# Reading a mixed-charge helix and loop surface: an antibody Fv against a bacterial ArsR-type domain

This site offers a binder few easy footholds. Small, greasy patches sit among acidic and basic side chains, so a binder must bury apolar surface without stranding charge or setting like charges against each other. The target is a bacterial HTH arsR-type domain, a fold best known from transcriptional regulators, and the binder is an antibody Fv with a heavy and a light chain. The structures and the effects on binding described here were all computed, and no experiment has tested them.

Target: MPDAEGHPAVDEIELVSVLAALADPLRLEVVQKLLIEAEGAERHCTSFGLPVSKSTRSHHFKVLREAGLIKQVDRGNSRMAQLRRSDIDARFPGLLDAVATAPA

Starting Fv: VH: EVQLVESGGGLVQPGGSLRLSCAASGFTFSNYLIHWVRQAPGKGLEWVASIFPGLGFTYYADSVKGRFTISADTSKNTAYLQMNSLRAEDTAVYYCARALEYKNRFLGGMGYWGQGTLVTVSS VL: DIQMTQSPSSLSASVGDRVTITCRASQSISNYLAWYQQKPGKAPKLLIYSASTLQSGVPSRFSGSRSGTDFTLTISSLQPEDFATYYCQQNFIIIATFGQGTKVEIK

Residues are numbered sequentially along each chain. On the target, E29, Q32, K33 and I36 lie on a helix that runs into the loop E37 to A41. R85, D97, A100 and T101 come from other helices, and A102 and P103 from the tail. In the starting model, heavy-chain CDR-H2 lay along the first helix, light-chain CDR-L3 followed the loop, and heavy-chain CDR-H3 reached between them. Each trial below is compared with the working design, the best found up to that point.

## The loop at A38 and the surfaces around it

Trial 1 combined heavy R105H with light Y32H and F92Y. Heavy R105, in CDR-H3, sat near target R85, a like charge. Light Y32, in CDR-L1, packed on target A38. Light F92, in CDR-L3, paired backbone to backbone with A38 and packed on A38, G40 and A41. The triple mutant ranked worse, and the starting Fv remained the working design. H105 made only slight contact with target E39 and R85, while H32 stayed on A38. The Y92 side chain hydrogen-bonded to the backbone of G40, but the pairing with A38 was gone. That loss may have cost more than the new bond returned, though the three mutations cannot be separated.

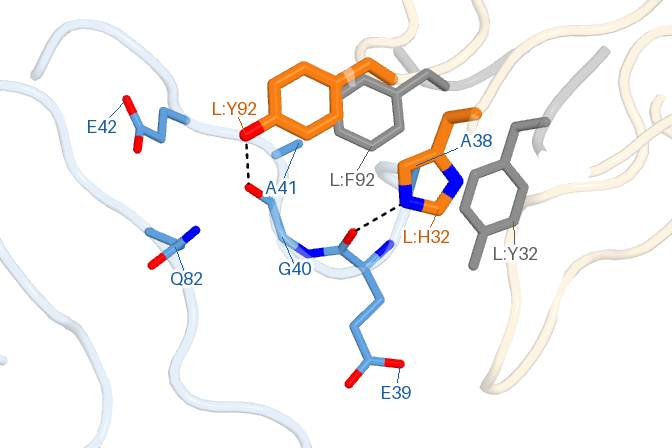
Light F92Y and Y32H near target A38, G40 and A41, with the old side chains in gray, the new ones in orange and the target's residues in blue. Here and below, any dashes link polar atoms that lie close in one sampled model; the text counts only contacts that most of the models share.

Trial 2 joined heavy L55W to light Y32L. Heavy L55, in CDR-H2, packed on target Q32, and light Y32 again covered A38. Predicted affinity fell sharply, and the working design stood. The model gave no trustworthy placement for the variant, so its contacts cannot be read. Tryptophan's bulk at position 55 is one possible cause.

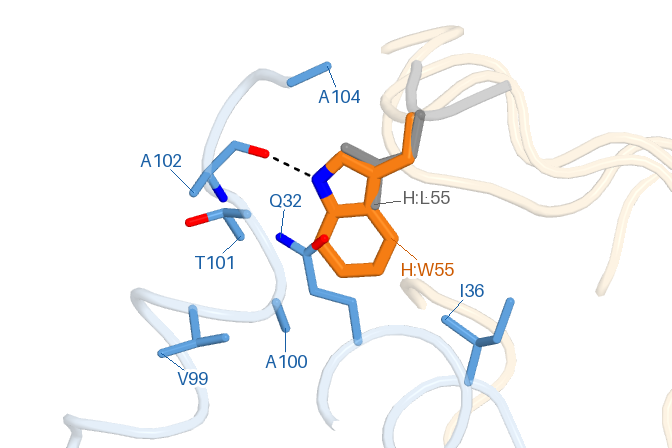
Heavy L55W beside target Q32, I36, A100 and T101.

Trial 3 brought together heavy N104R and light F92L/I94M. Heavy N104, in CDR-H3, packed on target A100. Light F92 held the A38 loop as before, and light I94 packed on E37 and hydrogen-bonded to it through its backbone. This variant ranked far worse and was dropped. Its pose was too uncertain to interpret, but a long, charged arginine replacing a small neutral residue beside an alanine is a plausible liability.

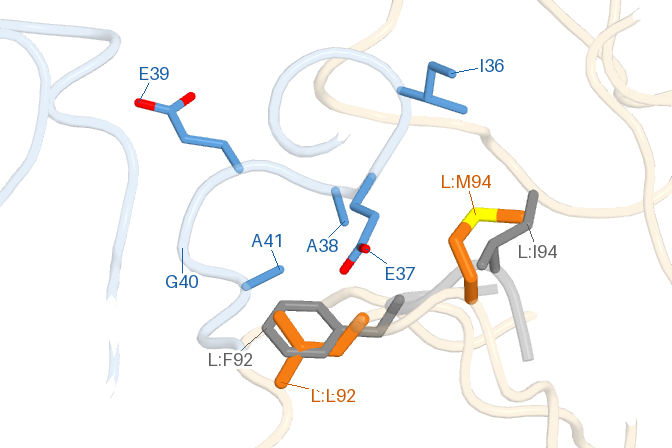
Light F92L and I94M along the target loop from I36 to A41.

Trial 4 tested heavy L55V/Y59N with light Y32W. L55 packed on Q32, heavy Y59 in CDR-H2 only grazed target K33, I36 and R43, and light Y32 lay on A38. The outcome was again far worse, and the working design did not change. No reliable complex was modelled. Valine and asparagine are both smaller than the residues they replaced, so lost apolar cover on the helix side may have contributed.

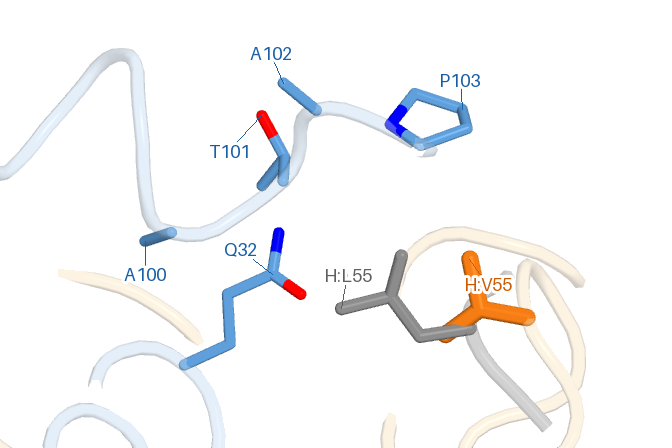
Heavy L55V, laid onto the earlier design's pose, near target Q32, A100, T101 and P103.

## The light-chain edge and the tips of the heavy-chain loops

Trial 5 changed only the light chain, with Y32S/I95T. Y32 packed on A38, whereas I95, in CDR-L3, had no steady contact with the target. The pair ranked better and became the new working design. S32 only brushed A38, and T95 still touched nothing consistently. The listed contacts therefore do not explain the gain.

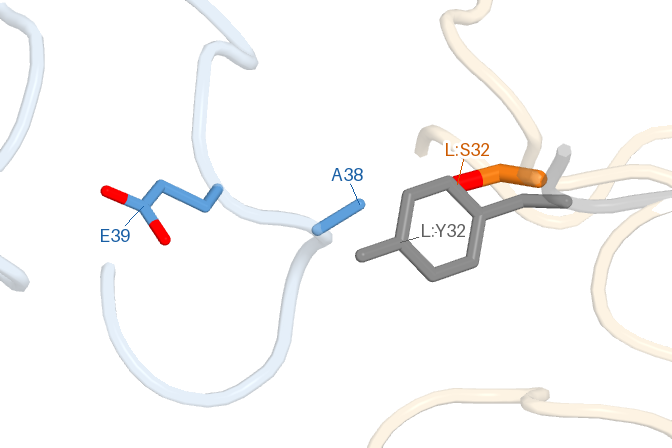
Light Y32S near target A38 and E39.

Trial 6 added heavy G54V/E101V and light F92L. Neither G54, in CDR-H2, nor E101, in CDR-H3, had a steady target contact, while F92 paired with A38 and packed on A38, G40 and A41. Predicted affinity rose, and all three mutations were carried forward. V54 now packed on target T101 and P103, and V101 remained without a steady contact. L92 kept the backbone pairing with A38 but packed only on A41. The new apolar contact at V54 is the likeliest source of the gain, although no variant isolated it.

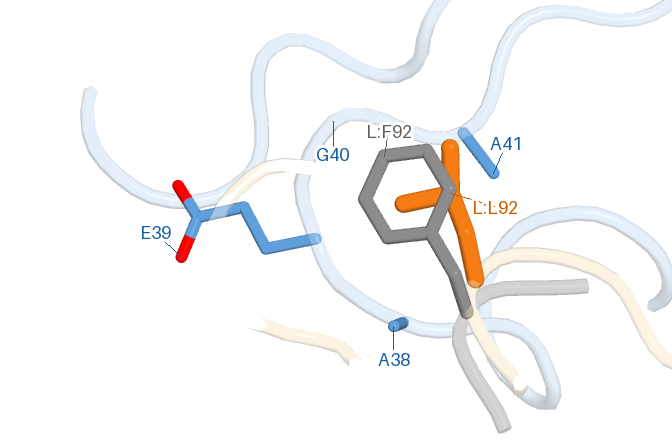
Light F92L over target A38, G40 and A41.

Trial 7 paired heavy R105E with light S32D. In the model of the working design, R105 formed salt bridges with target D89 and D97 and packed on R85, despite the like charge there. S32 merely skimmed A38. The double mutant ranked far worse and was not kept. The whole pose shifted, and neither E105 nor D32 held a steady contact. Reversing the charge at 105 would set glutamate against the two aspartates, which probably hurt, but D32 may have contributed too.

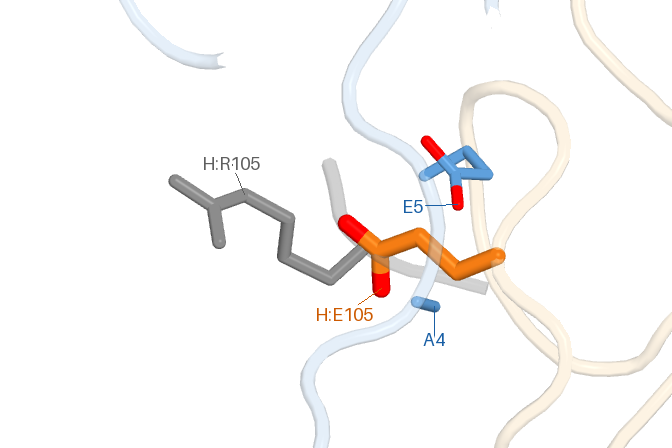
Heavy R105E, with the old binder laid onto the new pose, near target A4 and E5.

## The helix face under CDR-H2 and the reach of CDR-H3

Trial 8 combined heavy F52L with light I94F. F52, in CDR-H2, packed on target I36. I94 packed on I36 and E37 and kept its backbone hydrogen bond to E37. Predicted affinity dropped steeply, leaving the working design in place. The variant had no dependable pose. Both mutations altered side-chain size around I36, which may have upset the fit there.

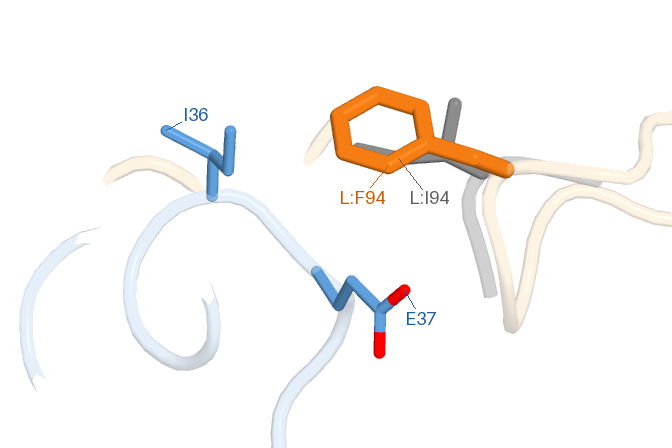
Light I94F near target I36 and E37.

Trial 9 placed R105T/F106L side by side in heavy CDR-H3. R105 bridged to D89 and D97, and F106 packed on I36. The variant ranked far worse, so both mutations were discarded. T105 made only slight contact with L35 and I36. L106 gained backbone pairing with I36 and packed on I36 and E37, while heavy K103 newly packed on T101. These gains did not rescue the design, perhaps because uncharged threonine cannot replace arginine's salt bridges.

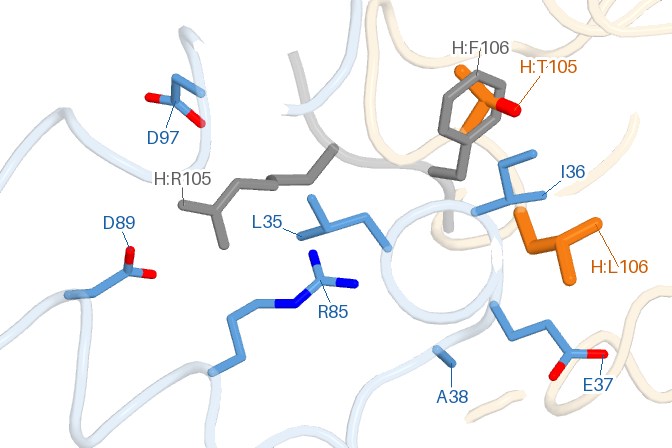
Heavy R105T and F106L near target I36, R85, D89 and D97.

Trial 10 joined heavy L55P to light I94L. L55 now packed on both Q32 and P103, and I94 held I36 and E37. The result was far worse, and the working design survived unchanged. No pose could be trusted. Proline restricts the backbone, so it may have disturbed CDR-H2, but the leucine at 94 cannot be excluded as a cause.

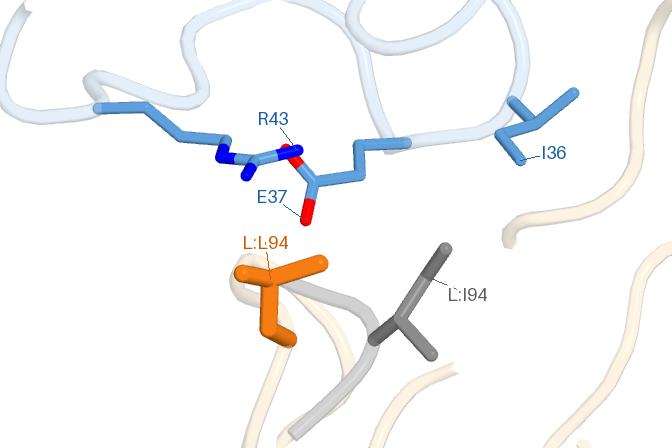
Light I94L, laid onto the earlier design's pose, near target I36, E37 and R43.

Trial 11 made three changes in heavy CDR-H2, L55F/F57L/Y59R. L55 packed on Q32 and P103, F57 on E29, Q32 and K33, and Y59 on I36. Together they sent predicted affinity down by a large margin, and none was kept. The modelled complex was unreliable. Arginine at 59 would put a positive charge near K33, which is one reasonable explanation among several.

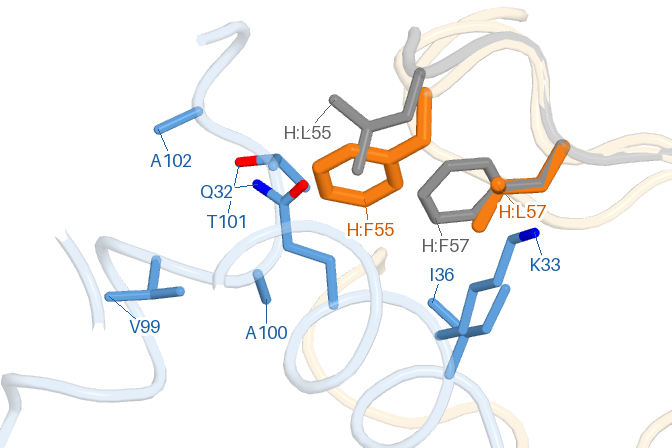
Heavy L55F and F57L, laid onto the earlier design's pose, near target Q32, K33, I36 and A100.

Trial 12 took a subtler route through the same loop with heavy F57I/Y59F. F57 covered E29, Q32 and K33, and Y59 rested on I36. Even so, the pair ranked far worse, and the working design was retained. No settled interface emerged. Isoleucine lacks the flat aromatic ring of F57, while Y59F removes only a hydroxyl, so the first change looks the likelier problem, though this was not tested separately.

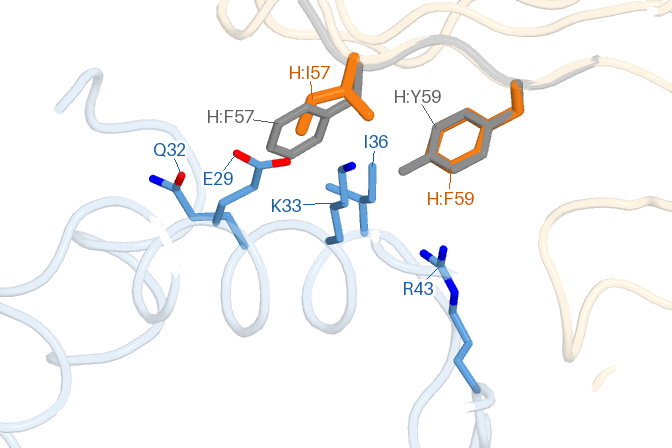
Heavy F57I and Y59F, laid onto the earlier design's pose, near target E29, Q32, K33 and I36.

Trial 13 set heavy F57L beside R105P. F57 made the same helix contacts, and R105 the same salt bridges to D89 and D97. This variant also ranked far worse and was set aside. Its pose could not be relied on. The mutations removed an aromatic ring and a positive charge at once, and either loss could matter.

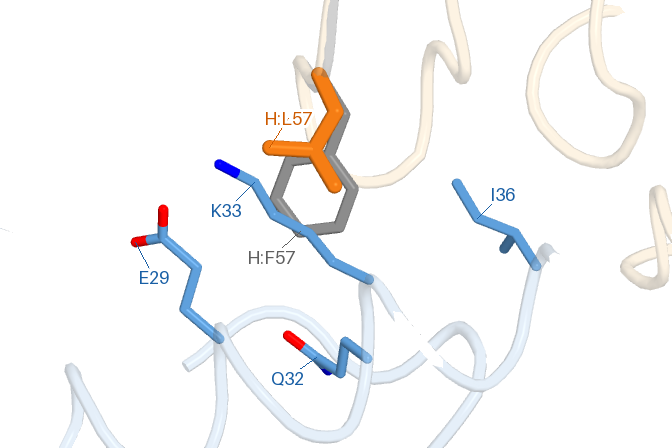
Heavy F57L, laid onto the earlier design's pose, near target E29, Q32, K33 and I36.

## CDR-L3 and its neighbors across the site

Trial 14 made two light-chain changes, L92F/A96L. L92 paired with the A38 backbone and packed on A41, while A96, in CDR-L3, had no steady target contact. The double mutant ranked better and became the working design. F92 kept the backbone pairing and again packed on A38, G40 and A41, while L96 still lacked a steady contact. Elsewhere, heavy N104 gained a backbone hydrogen bond to R85, and heavy R105 lost its packing on that residue. Phenylalanine's larger apolar surface probably helped, but L96 came with it and its share is unknown.

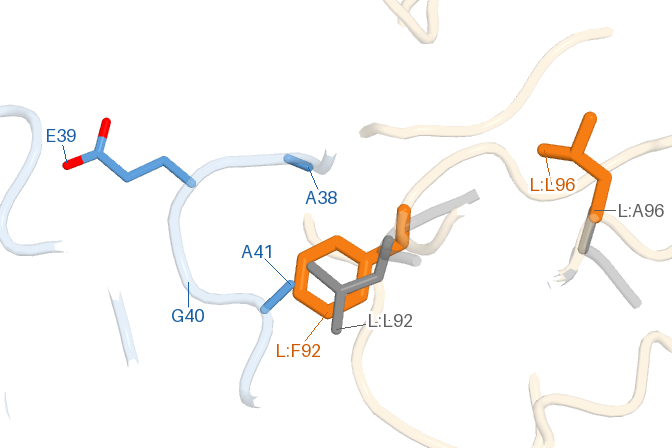
Light L92F and A96L near target A38, E39, G40 and A41.

Trial 15 combined heavy F52M with light I93Y/T95Q. F52 packed on I36, light I93 in CDR-L3 packed on E37, and T95 had no steady contact. The variant ranked far worse, and the working design held. The model offered no firm pose. Tyrosine is much bulkier than isoleucine and may not have fitted beside E37, but the other two changes remain possible causes.

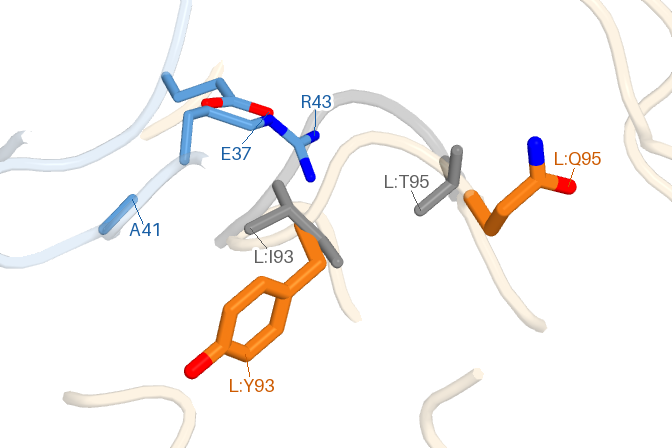
Light I93Y and T95Q, laid onto the earlier design's pose, near target E37, A41 and R43.

Trial 16 tried heavy V54I/Y59T with light I94V. V54 packed on T101 and P103, Y59 lightly touched K33 and I36, and I94 packed on E37 with its backbone hydrogen bond. Predicted affinity fell heavily, and the mutations were rejected. Once more the placement was unreliable. The changes at 54 and 94 were small in size, so the loss of tyrosine's ring at 59 may have weighed more.

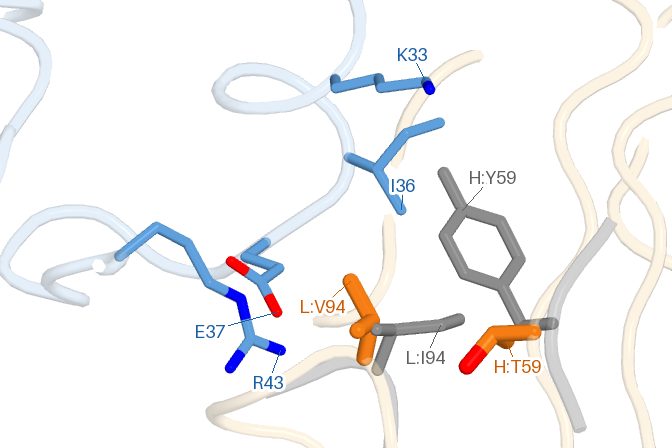
Heavy Y59T and light I94V, laid onto the earlier design's pose, near target K33, I36, E37 and R43.

The best design overall was therefore the one from trial 14. It carries heavy G54V/E101V and light Y32S/I95T/A96L relative to the start, with light F92 restored.

Final Fv: VH: EVQLVESGGGLVQPGGSLRLSCAASGFTFSNYLIHWVRQAPGKGLEWVASIFPVLGFTYYADSVKGRFTISADTSKNTAYLQMNSLRAEDTAVYYCARALVYKNRFLGGMGYWGQGTLVTVSS VL: DIQMTQSPSSLSASVGDRVTITCRASQSISNSLAWYQQKPGKAPKLLIYSASTLQSGVPSRFSGSRSGTDFTLTISSLQPEDFATYYCQQNFIITLTFGQGTKVEIK

It ranked far better than the starting Fv, and its modelled interface was confident. In that model, heavy R105 packed on A38 rather than bridging to the aspartates, and heavy N104 hydrogen-bonded to D97 as well as to R85.

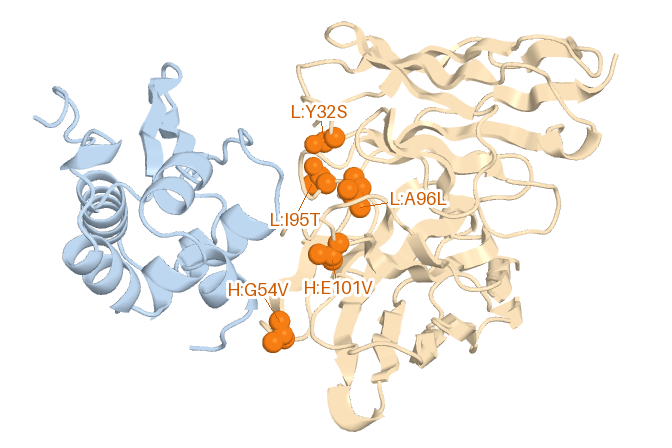
The whole final complex, with the target in pale blue, the binder in pale orange and the side chains that differ from the start as orange spheres.

## What this target wants from a binder

The predictions favor an apolar CDR-H2 along the target's helix and tail. Phenylalanine at heavy 52 and 57, leucine at 55 and tyrosine at 59 outlasted every substitution tried, including conservative ones, though always in combination with other changes. Valine at heavy 54 is favored for its contact with T101 and P103.

On the target loop, light 92 should keep its backbone pairing with A38. Both leucine and phenylalanine appeared in improved designs, with phenylalanine covering more of the loop, while tyrosine came with a loss of the pairing. Isoleucine is the safest choice at light 94, where methionine, phenylalanine, leucine and valine all appeared in much worse variants. The single change at light 93, to tyrosine, fared no better.

Arginine is favored at heavy 105, since histidine, glutamate, threonine and proline all came with losses. The reason is less settled, because its salt bridges to D89 and D97 were absent from the final model. At light 32, serine arrived with a gain, whereas histidine, leucine, tryptophan and aspartate did not. Heavy V101 and light T95 and L96 also came with gains but made no steady contact, so their roles remain open.

The main things to avoid are negative charge facing the target's aspartates, proline in the contacting loops, and swaps at the CDR-H2 aromatics. Because most mutations were tested in groups, these are preferences to test one at a time.